The surface covered by this antibody Fv lies on 2-C-methyl-D-erythritol 4-phosphate cytidylyltransferase (IspD) from Wigglesworthia glossinidia brevipalpis. It comprises the target's N-terminal segment, two neighbouring loops with adjoining helical residues, and one face of a further helix, and it mixes hydrophobic side chains with several lysines. All structures and outcomes described here come from computational prediction, and none has been measured in the laboratory.

Target sequence: MINHPEIIVIFPAAGIGKRMGYKYPKQYIKIKNKTILEHSISLFIDKIYVKKILIAINKKDYWFNKLSILKNKKINIVIGGKSRTESVISALKFVSKVDWVLVHDAVRPCLHKNDLNKLLKVINISPFGAILAAPIYDTVKKSYGNFISHTIKRNKLWRALTPQLFNLKILINCLKIITSKGEIITDESSALEKCGYKLNLVHGRSDNIKITYPEDLNFANFFINNIKE

Starting design: VH: QVQLVQSGAEVKKPGSSVKVSCKASGGTFSDYAMHWVRQAPGQGLEWIGYILPLFGIAEYNQKFKDKATITADESTNTAYMELSSLRSEDTAVYYCARQSYRGYVWLFDYWGQGTLVTVSS VL: DIQMTQSPSTLSASVGDRVTITCSASSSISNMHWYQQKPGKAPKLLIYAASSLESGVPARFSGSGSGTEFTLTISSLQPDDFATYYCQQHNSLPYTFGQGTKVEVK

The two are predicted to dock like this:
């Protein structure tokens, strides 16, 4: 009988990545002979507390089956939906016998072990969960069309990162409630917030970037070189 | 490179206890399992259990759960195993081994040098 | 618990001999490894995942098998190869070793 936490990791990876200008999903772009998706997954494969990794892919995904990572028994594929939320819900249908889940972006290949470890220690102090986050350093402006509306006070503002750690039962219930109300969310932590749960902020590194634009590939290439094993 | 250095040999009387240490260097400590394996004189290898220092929780072979207590100190990168109520059959060399991932499997490729625990009156 | 049974328990051989050691698992496994141990030393990984040679291990060592039956072969025994060999399943808790095969001078 295993007494330490066991965790299932969910990667919503059904997106198409139009902002990158590629003909295929951006998570399959290669950096150092591995896809961005493979880099994003790799940190979790060699963790004994990771029971399963669920990757939600587009139903018309023709690229995933070519990846050598499929040889790993922890890797399971599910068909995602039209939105990030639908993809996470689809993956949650295959999650059982764990109390905790991580949700991680398929295009964050630069996560450091120490950030993941800090996030996971929240299991010892919170019944609900936590997210990695970084402070906002730049001045934040709200727009009105192509004009500046006003400056938003950045004090106590944070960039939400992933992984995000959730109590399984709470996440399922919150996502069910949010979708029944037709509400739009951008990350899974929003569902718990709207249901009144208090999530921890865990200060993560700013180089845990989400690859969004072509120039991010150069930053990711540099940052991947600097990841400690 | 990961290196595991264990505490020195111990001679103990029946009924006492002993605490063996295993200090790790050359990699992250907290997120990899540290295992303990014993070998009685002239005998084979027996798996005792492991600790995952990140959570501070140990897993035990049922055979040893009332004999061994495995702990870890993240601040010193050191795992410990305490053997209680020592008997002559507890005489063995005790190894620590770090679990590693290679070629899509888990294995033990980093071992401490072993600690001989001798229990005699 | 998965039992690992090695055969033979002891093997007398001469330098140059082909040596074969077998290991049976009580149920089907995929995480199976071979270790070499010399007196007074910790076990040393030789072969992982039944057939993959560990870095720095001489090519005369090979492993084969799947499911429940596995074999370690030394194609031409060298003086450095007189040691005890263990198979090990890393498939499910509790992890278990075979009882060992001592390869000794004939």
């Amino acid at each position: 009988m295993i007494n330490h936490p066991e965790i299932i990791v969910i990667f919503p990876a059904a997106g198409i990545g139009k902002r990158m200008g590629y003909k295929y999903p951006k998570q399959y772009i290669k950096i150092k002979n591995k896809t961005i998706l493979e880099h994003s997954i790799s940190l979790f494969i060699d963790k004994i507390y990771v029971k399963k990794i669920l990757i939600a892919i587009n139903k018309k995904d023709y690229w995933f089956n070519k990846l050598s990572i499929l040889k790993n028994k922890k890797i399971n594929i599910v068909i995602g939906g039209k939105s990030r939320t639908e993809s996470v819900i689809s993956a949650l249908k295959f999650v059982s016998k764990v109390d905790w889940v991580l949700v991680h972006d398929a295009v964050r290949p630069c996560l450091h072990k120490n950030d993941l470890n800090k996030l996971l220690k929240v299991i010892n102090i919170s019944p609900f969960g936590a997210i990695l986050a970084a402070p906002i350093y730049d001045t934040v402006k709200k727009s009105y069309g192509n004009f500046i509306s006003h400056t938003i006070k950045r004090n106590k503002l944070w960039r939400a990162l992933t992984p995000q750690l959730f109590n399984l039962k709470i996440l399922i219930n919150c996502l069910k409630i949010i979708t029944s109300k037709g509400e739009i969310i951008t990350d899974e932590s929003s569902a718990l917030e709207k249901c009144g749960y208090k999530l921890n902020l865990v200060h993560g590194r700013s180089d845990n970037i989400k690859i969004t634009y072509p120039e991010d590939l150069n930053f990711a290439n540099f940052f991947i070189n600097n990841i400690k094993e | 490179q990961v290196q595991l250095v264990q505490s020195g040999a111990e001679v103990k009387k029946p009924g006492s206890s002993v605490k063996v240490s295993c200090k790790a260097s050359g990699g992250t400590f907290s997120d990899y399992a540290m295992h303990w394996v014993r070998q009685a004189p002239g005998q084979g290898l027996e798996w005792i259990g492991y600790i995952l220092p990140l959570f501070g929780i140990a897993e035990y072979n049922q055979k040893f759960k009332d004999k061994a207590t495995i702990t870890a100190d993240e601040s010193t990168n050191t795992a410990y195993m305490e053997l209680s109520s020592l008997r002559s059959e507890d005489t063995a060399v005790y190894y620590c081994a770090r679990q590693s991932y290679r070629g899509y499997v888990w294995l033990f490729d980093y071992w401490g040098q072993g600690t001989l625990v001798t229990v005699s009156s | 618990d998965i039992q690992m049974t090695q055969s033979p328990s002891t093997l007398s051989a001469s330098v140059g001999d082909r040596v074969t050691i077998t290991c049976s698992a009580s149920s089907s496994i995929s995480n199976m490894h071979w270790y070499q141990q010399k007196p007074g030393k910790a076990p040393k990984l030789l072969i992982y995942a039944a057939s993959s040679l560990e870095s720095g291990v001489p090519a005369r060592f090979s492993g084969s098998g799947s499911g429940t039956e596995f074999t370690l072969t030394i194609s031409s025994l060298q003086p450095d190869d007189f040691a005890t060999y263990y198979c090990q399943q890393h498939n499910s808790l509790p992890y278990t070793f075979g009882q060992g095969t001592k390869v000794e001078v004939k």

Residues are numbered sequentially along each chain, without an antibody numbering scheme. In the starting model, heavy-chain CDR-H2 covers target H4, I48 and Y49 and reaches the helix bearing L120 and K121. CDR-H1 meets target D46 and K47, and CDR-H3 extends from that loop to target K71 and N72. Light-chain L93 rests against target I2. Each step ranks a variant against the incumbent, the best design so far, from which it is made.

## Step 1: heavy-chain A58->Y/Y101->K

A58->Y/Y101->K makes predicted binding far weaker. In the incumbent, heavy-chain A58 in CDR-H2 only grazes target N3, whereas heavy-chain Y101 in CDR-H3 lies against target I45 and D46 and hydrogen-bonds to N72. The variant cannot be placed reliably on the target, so its contacts are unknown. Exchanging an engaged ring for a positive charge near several target lysines is a plausible cause, but the added bulk at position 58 may also matter. The starting design is retained.

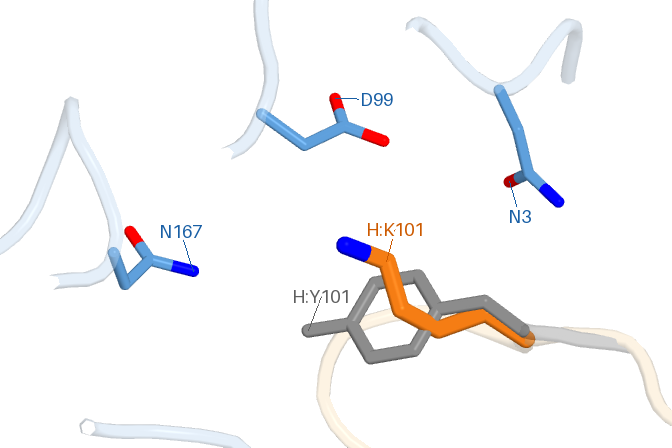
Heavy-chain Y101->K, with the previous binder overlaid on the new pose, showing the old side chain in gray, the new one in orange and target N3, D99 and N167 in blue. Here and below, any dashes link polar atoms that lie close in one sampled model; a bond that most other predictions lack is treated as absent in the text.

## Step 2: heavy-chain Y101->V/V105->N

Y101->V/V105->N is of interest because it severely impairs modelled binding. Valine at heavy-chain 101 has neither the reach of tyrosine nor a group that can bond to target N72. Heavy-chain V105, also in CDR-H3, has no persistent target contact to lose. Again no dependable binding arrangement emerges. Loss of heavy-chain Y101 is common to this step and the previous one, which suggests that it matters, although neither step isolates it. The pair is discarded.

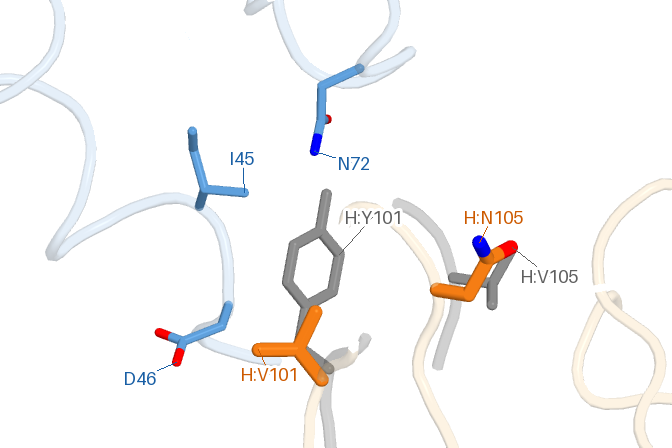
Heavy-chain Y101->V/V105->N with target I45, D46 and N72.

## Step 3: heavy-chain Y104->H/V105->M

Predicted affinity after Y104->H/V105->M stands far below that of the incumbent. Heavy-chain Y104 in CDR-H3 originally leans on target K71 and N72. The substitutions shrink this ring and put a longer, flexible hydrophobic side chain beside it. The resulting placement is too uncertain for contacts to explain the loss, and neither change can be blamed alone. The starting design remains the incumbent.

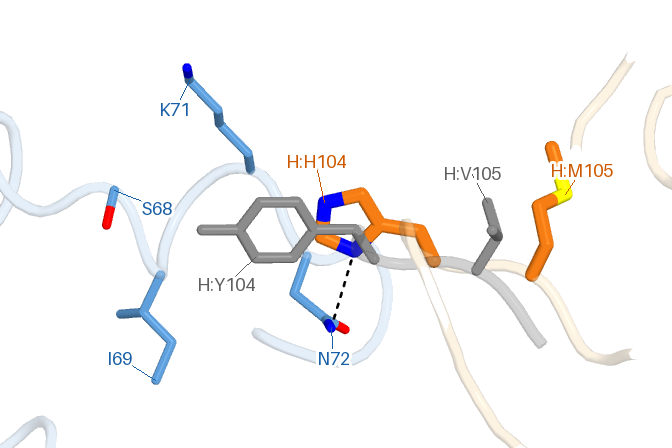
Heavy-chain Y104->H/V105->M with target S68, I69, K71 and N72.

## Step 4: heavy-chain Y104->S/V105->E

Checked in silico, Y104->S/V105->E looks like an upgrade. Heavy-chain S104 gives up the tyrosine's packing against target K71 and N72 and instead hydrogen-bonds to the backbone of target K73. Heavy-chain E105 forms a salt bridge with the same lysine, putting an idle position to use. Elsewhere, heavy-chain T28 gains contact with target K113.

A small hydroxyl-bearing residue next to a carboxylate appears to suit this loop, engaging both the main chain and the charge of the lysine, although their shares cannot be separated. Both substitutions are carried forward.

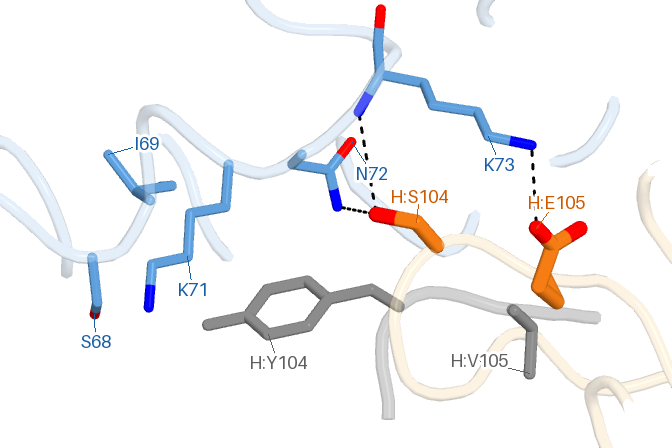
Heavy-chain Y104->S/V105->E with target S68, I69, K71, N72 and K73.

## Step 5: heavy-chain W106->Q

Next to the incumbent, the W106->Q variant is predicted to bind the target worse. Heavy-chain W106 in CDR-H3 spreads its indole across target D46, K47 and I48, whereas glutamine merely brushes I48. Heavy-chain Y101 also changes partners, gaining target K47, I48 and a hydrogen bond to K74 while losing I45 and its bond to N72. A flexible amide seems a poor replacement for a broad aromatic face here, and tryptophan is kept.

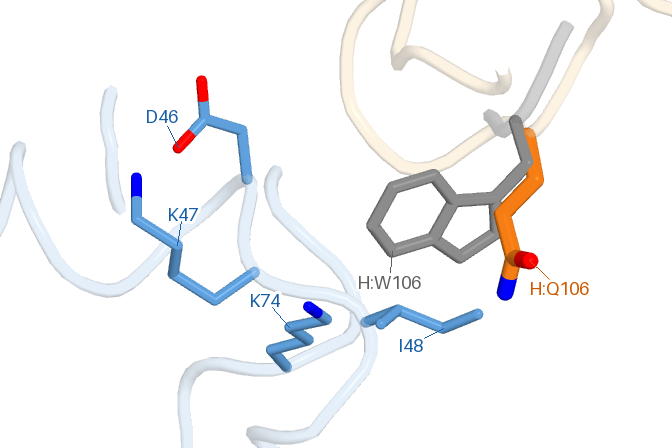
Heavy-chain W106->Q with target D46, K47, I48 and K74.

## Step 6: heavy-chain L52->F

L52->F makes computed binding weaker. Heavy-chain L52 in CDR-H2 sits among target H4, I48 and Y49. Phenylalanine keeps H4 and I48 but trades Y49 for target I2. Nearby heavy-chain Y50 loses its packing and hydrogen bond with target H4, turning to I2 and the backbone of N3, and heavy-chain D31 shifts its packing from target K47 to N117. The ring is probably too bulky to fit without unsettling its neighbours. The substitution is not adopted.

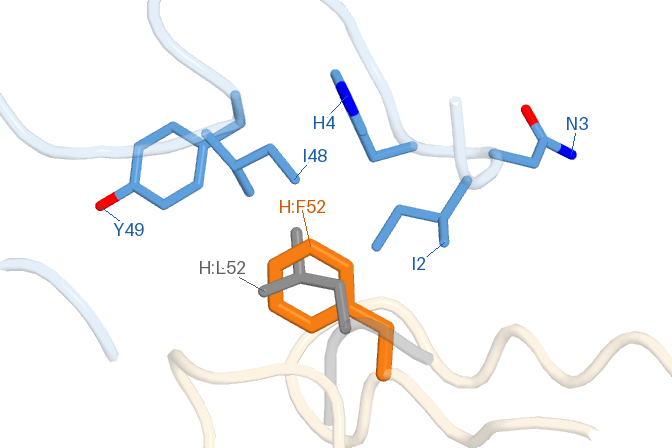
Heavy-chain L52->F with target I2, N3, H4, I48 and Y49.

## Step 7: heavy-chain L52->I

L52->I merits attention because it improves predicted binding. Isoleucine touches the same target residues as leucine, H4, I48 and Y49, while heavy-chain F55 loses contact with target I123. The contacts therefore do not explain the gain. One possibility is that branching closer to the backbone fits the patch better at the same volume. Heavy-chain I52 joins the incumbent.

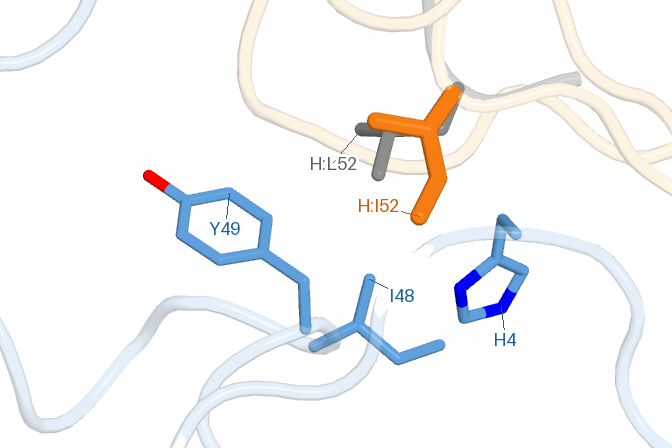
Heavy-chain L52->I with target H4, I48 and Y49.

## Step 8: heavy-chain W106->S

Modelled affinity after W106->S probably stands below that of the incumbent. Where tryptophan covers target D46, K47 and I48, serine holds no lasting contact. Heavy-chain Y101 picks up target I48, but heavy-chain Y32 loses its hydrogen bond and packing with target D46, and heavy-chain I52 parts from target Y49. Although uncertain, the result agrees with the glutamine variant in suggesting that position 106 needs a ring. The incumbent is unchanged.

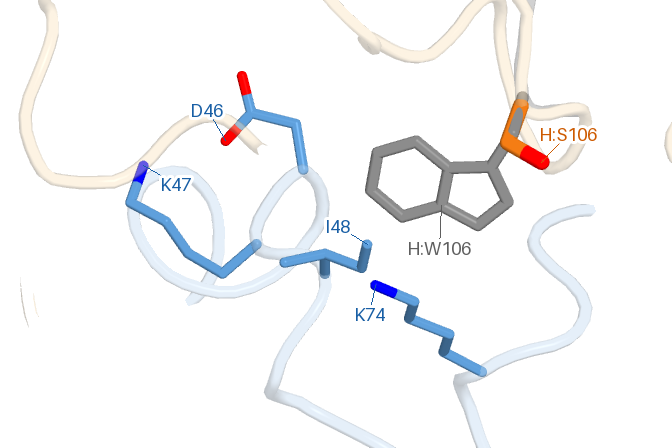
Heavy-chain W106->S with target D46, K47, I48 and K74.

## Step 9: heavy-chain S30->Y

Assessed in silico, S30->Y looks about neutral. Heavy-chain S30 in CDR-H1 scarcely reaches target N117, while tyrosine lies against N117 and K121 and hydrogen-bonds to the latter. New hydrogen bonds also link heavy-chain S104 to target N72 and light-chain S30 to target K73. However, heavy-chain T28, Y32 and Y50 lose packing against target K113, D46 and I48, respectively. The gains and losses appear to cancel, and serine stays.

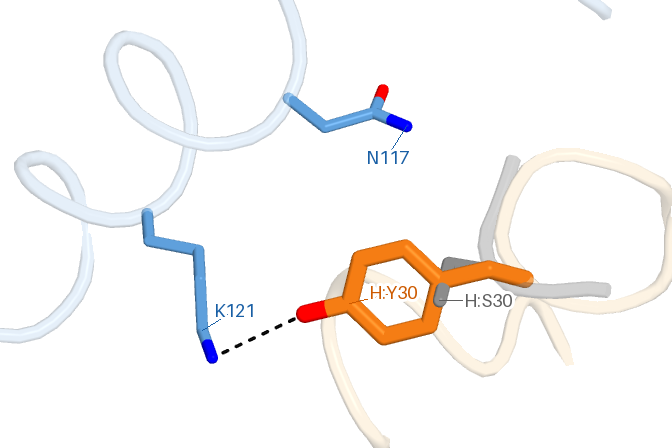
Heavy-chain S30->Y with target N117 and K121.

## Step 10: heavy-chain L54->M

Compared with the incumbent, the L54->M variant is expected to bind worse. Heavy-chain L54 in CDR-H2 spans target Y49 and the helical residues N117, L120 and K121, and methionine retains all but K121. Heavy-chain D31 gains contact with target K113 and N117, while heavy-chain Y101 stops packing against target N72. Branched leucine may fill this site more fully than the linear, more mobile methionine. Leucine is retained.

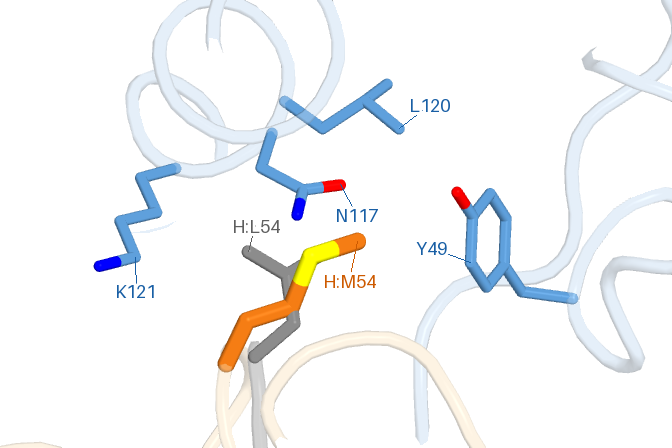
Heavy-chain L54->M with target Y49, N117, L120 and K121.

## Step 11: heavy-chain W106->Y

W106->Y makes predicted binding stronger. Of the tryptophan's packing against target D46, K47 and I48, tyrosine preserves only that with I48, but it adds hydrogen bonds to the backbone of target K47 and to target K74. Read alongside glutamine and serine, this suggests that polarity alone is insufficient. The site seems to favor a ring that covers I48 while holding a polar group within reach of its partners. Heavy-chain Y106 is carried forward.

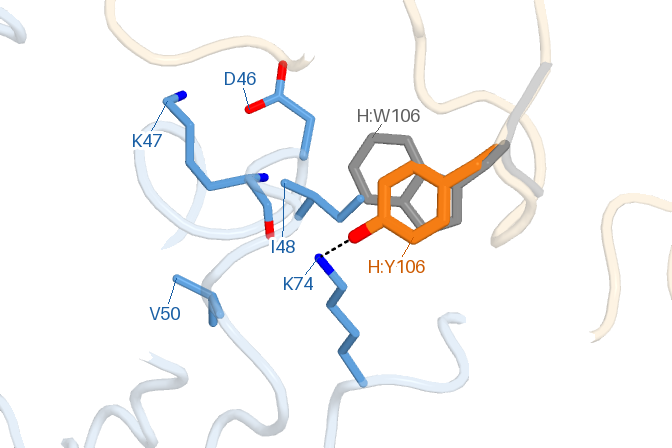
Heavy-chain W106->Y with target D46, K47, I48, V50 and K74.

## Step 12: heavy-chain I57->L

I57->L is worth noting because it leaves computed binding essentially unmoved. Heavy-chain I57 in CDR-H2 contacts target N3 and H4, and leucine keeps only H4. The backbone of heavy-chain A58 gains a hydrogen bond to target N3 as heavy-chain E59 loses one. Heavy-chain S104 and light-chain L93 gain packing against target N72 and M1, respectively, while heavy-chain A33 leaves target I48. The target's N-terminal segment seems to accommodate either isomer, and the incumbent keeps isoleucine.

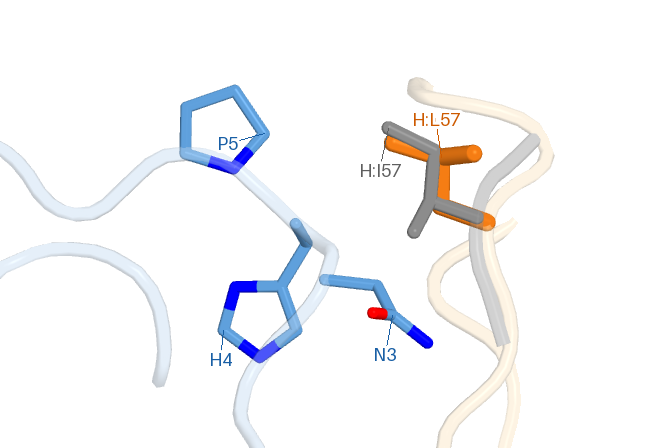
Heavy-chain I57->L with target N3, H4 and P5.

## Step 13: heavy-chain D31->E

Predicted affinity after D31->E stands slightly below that of the incumbent. Heavy-chain D31 in CDR-H1 rests against target K47 and forms a salt bridge with it. Glutamate still touches K47 but loses the bridge, hydrogen-bonding to target N117 instead. Its extra methylene probably carries the charge out of register with the lysine. New packing by heavy-chain Y32, S104 and Y106 against target K47, N72 and K74, respectively, may soften the loss. Aspartate is kept.

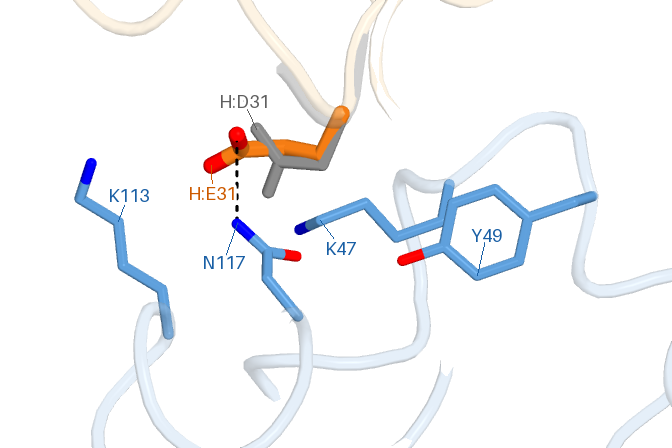
Heavy-chain D31->E with target K47, Y49, K113 and N117.

## Step 14: heavy-chain Y32->D/I52->T

Examined in silico, Y32->D/I52->T looks like a large downgrade. Heavy-chain Y32 in CDR-H1 packs against and hydrogen-bonds to target D46, whereas aspartate makes no stable contact, perhaps because the like charges repel. Heavy-chain T52 touches and hydrogen-bonds to target H4 but gives up I48 and Y49.

Across CDR-H2, heavy-chain Y50 loses its bond to target H4, and heavy-chain L54 and I57 lose target Y49 and N3, respectively. New contacts from heavy-chain F55, I57 and Q99 to target H4, I2 and I48 apparently fail to compensate. Either substitution could be responsible, and neither is adopted.

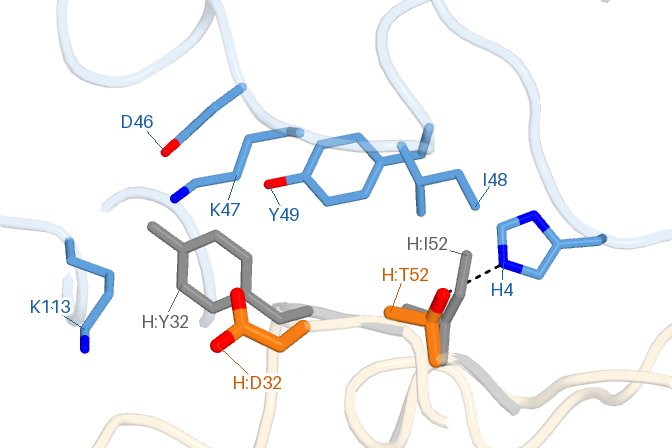
Heavy-chain Y32->D/I52->T with target H4, D46, K47, I48, Y49 and K113.

## Final design and target preferences

The best design is the incumbent from step 11, which carries heavy-chain L52->I/Y104->S/V105->E/W106->Y. It is predicted to bind far better than the start, and its interface is modelled with confidence.

Final design: VH: QVQLVQSGAEVKKPGSSVKVSCKASGGTFSDYAMHWVRQAPGQGLEWIGYIIPLFGIAEYNQKFKDKATITADESTNTAYMELSSLRSEDTAVYYCARQSYRGSEYLFDYWGQGTLVTVSS VL: DIQMTQSPSTLSASVGDRVTITCSASSSISNMHWYQQKPGKAPKLLIYAASSLESGVPARFSGSGSGTEFTLTISSLQPDDFATYYCQQHNSLPYTFGQGTKVEVK

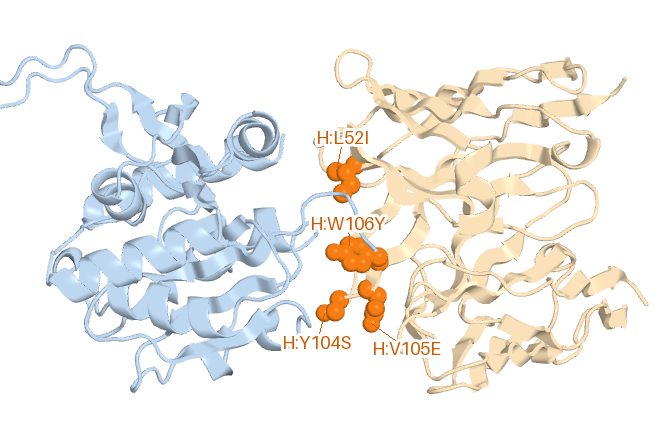
The whole final complex, with the target in pale blue, the binder in pale orange and the side chains that differ from the start as orange spheres.

The predictions favor an interface carried by the heavy chain. In CDR-H2, they prefer branched aliphatic side chains: isoleucine at 52 against target H4, I48 and Y49, and leucine at 54 between target Y49 and the helix. Position 57 accepts either. Heavy-chain Y50, F55 and E59 complete this patch, and framework E74 pairs with target K121, although none of these is varied. In CDR-H1, the models favor aspartate at 31 for target K47 and, on less direct evidence, tyrosine at 32 for target D46. In CDR-H3, they favor serine and glutamate together at 104 and 105 for target K73, and an aromatic residue at 106, preferably tyrosine, for target K47, I48 and K74. Heavy-chain Y101 is probably best left in place.

The same predictions argue against phenylalanine at heavy-chain 52, methionine at 54, nonaromatic polar residues at 106 and, mildly, a longer acid at 31, while tyrosine at 30 brings no net benefit. Overall, they favor closely fitted hydrophobic side chains around target I48 and Y49, bordered by acids and hydroxyls placed to meet the target's lysines and exposed backbone.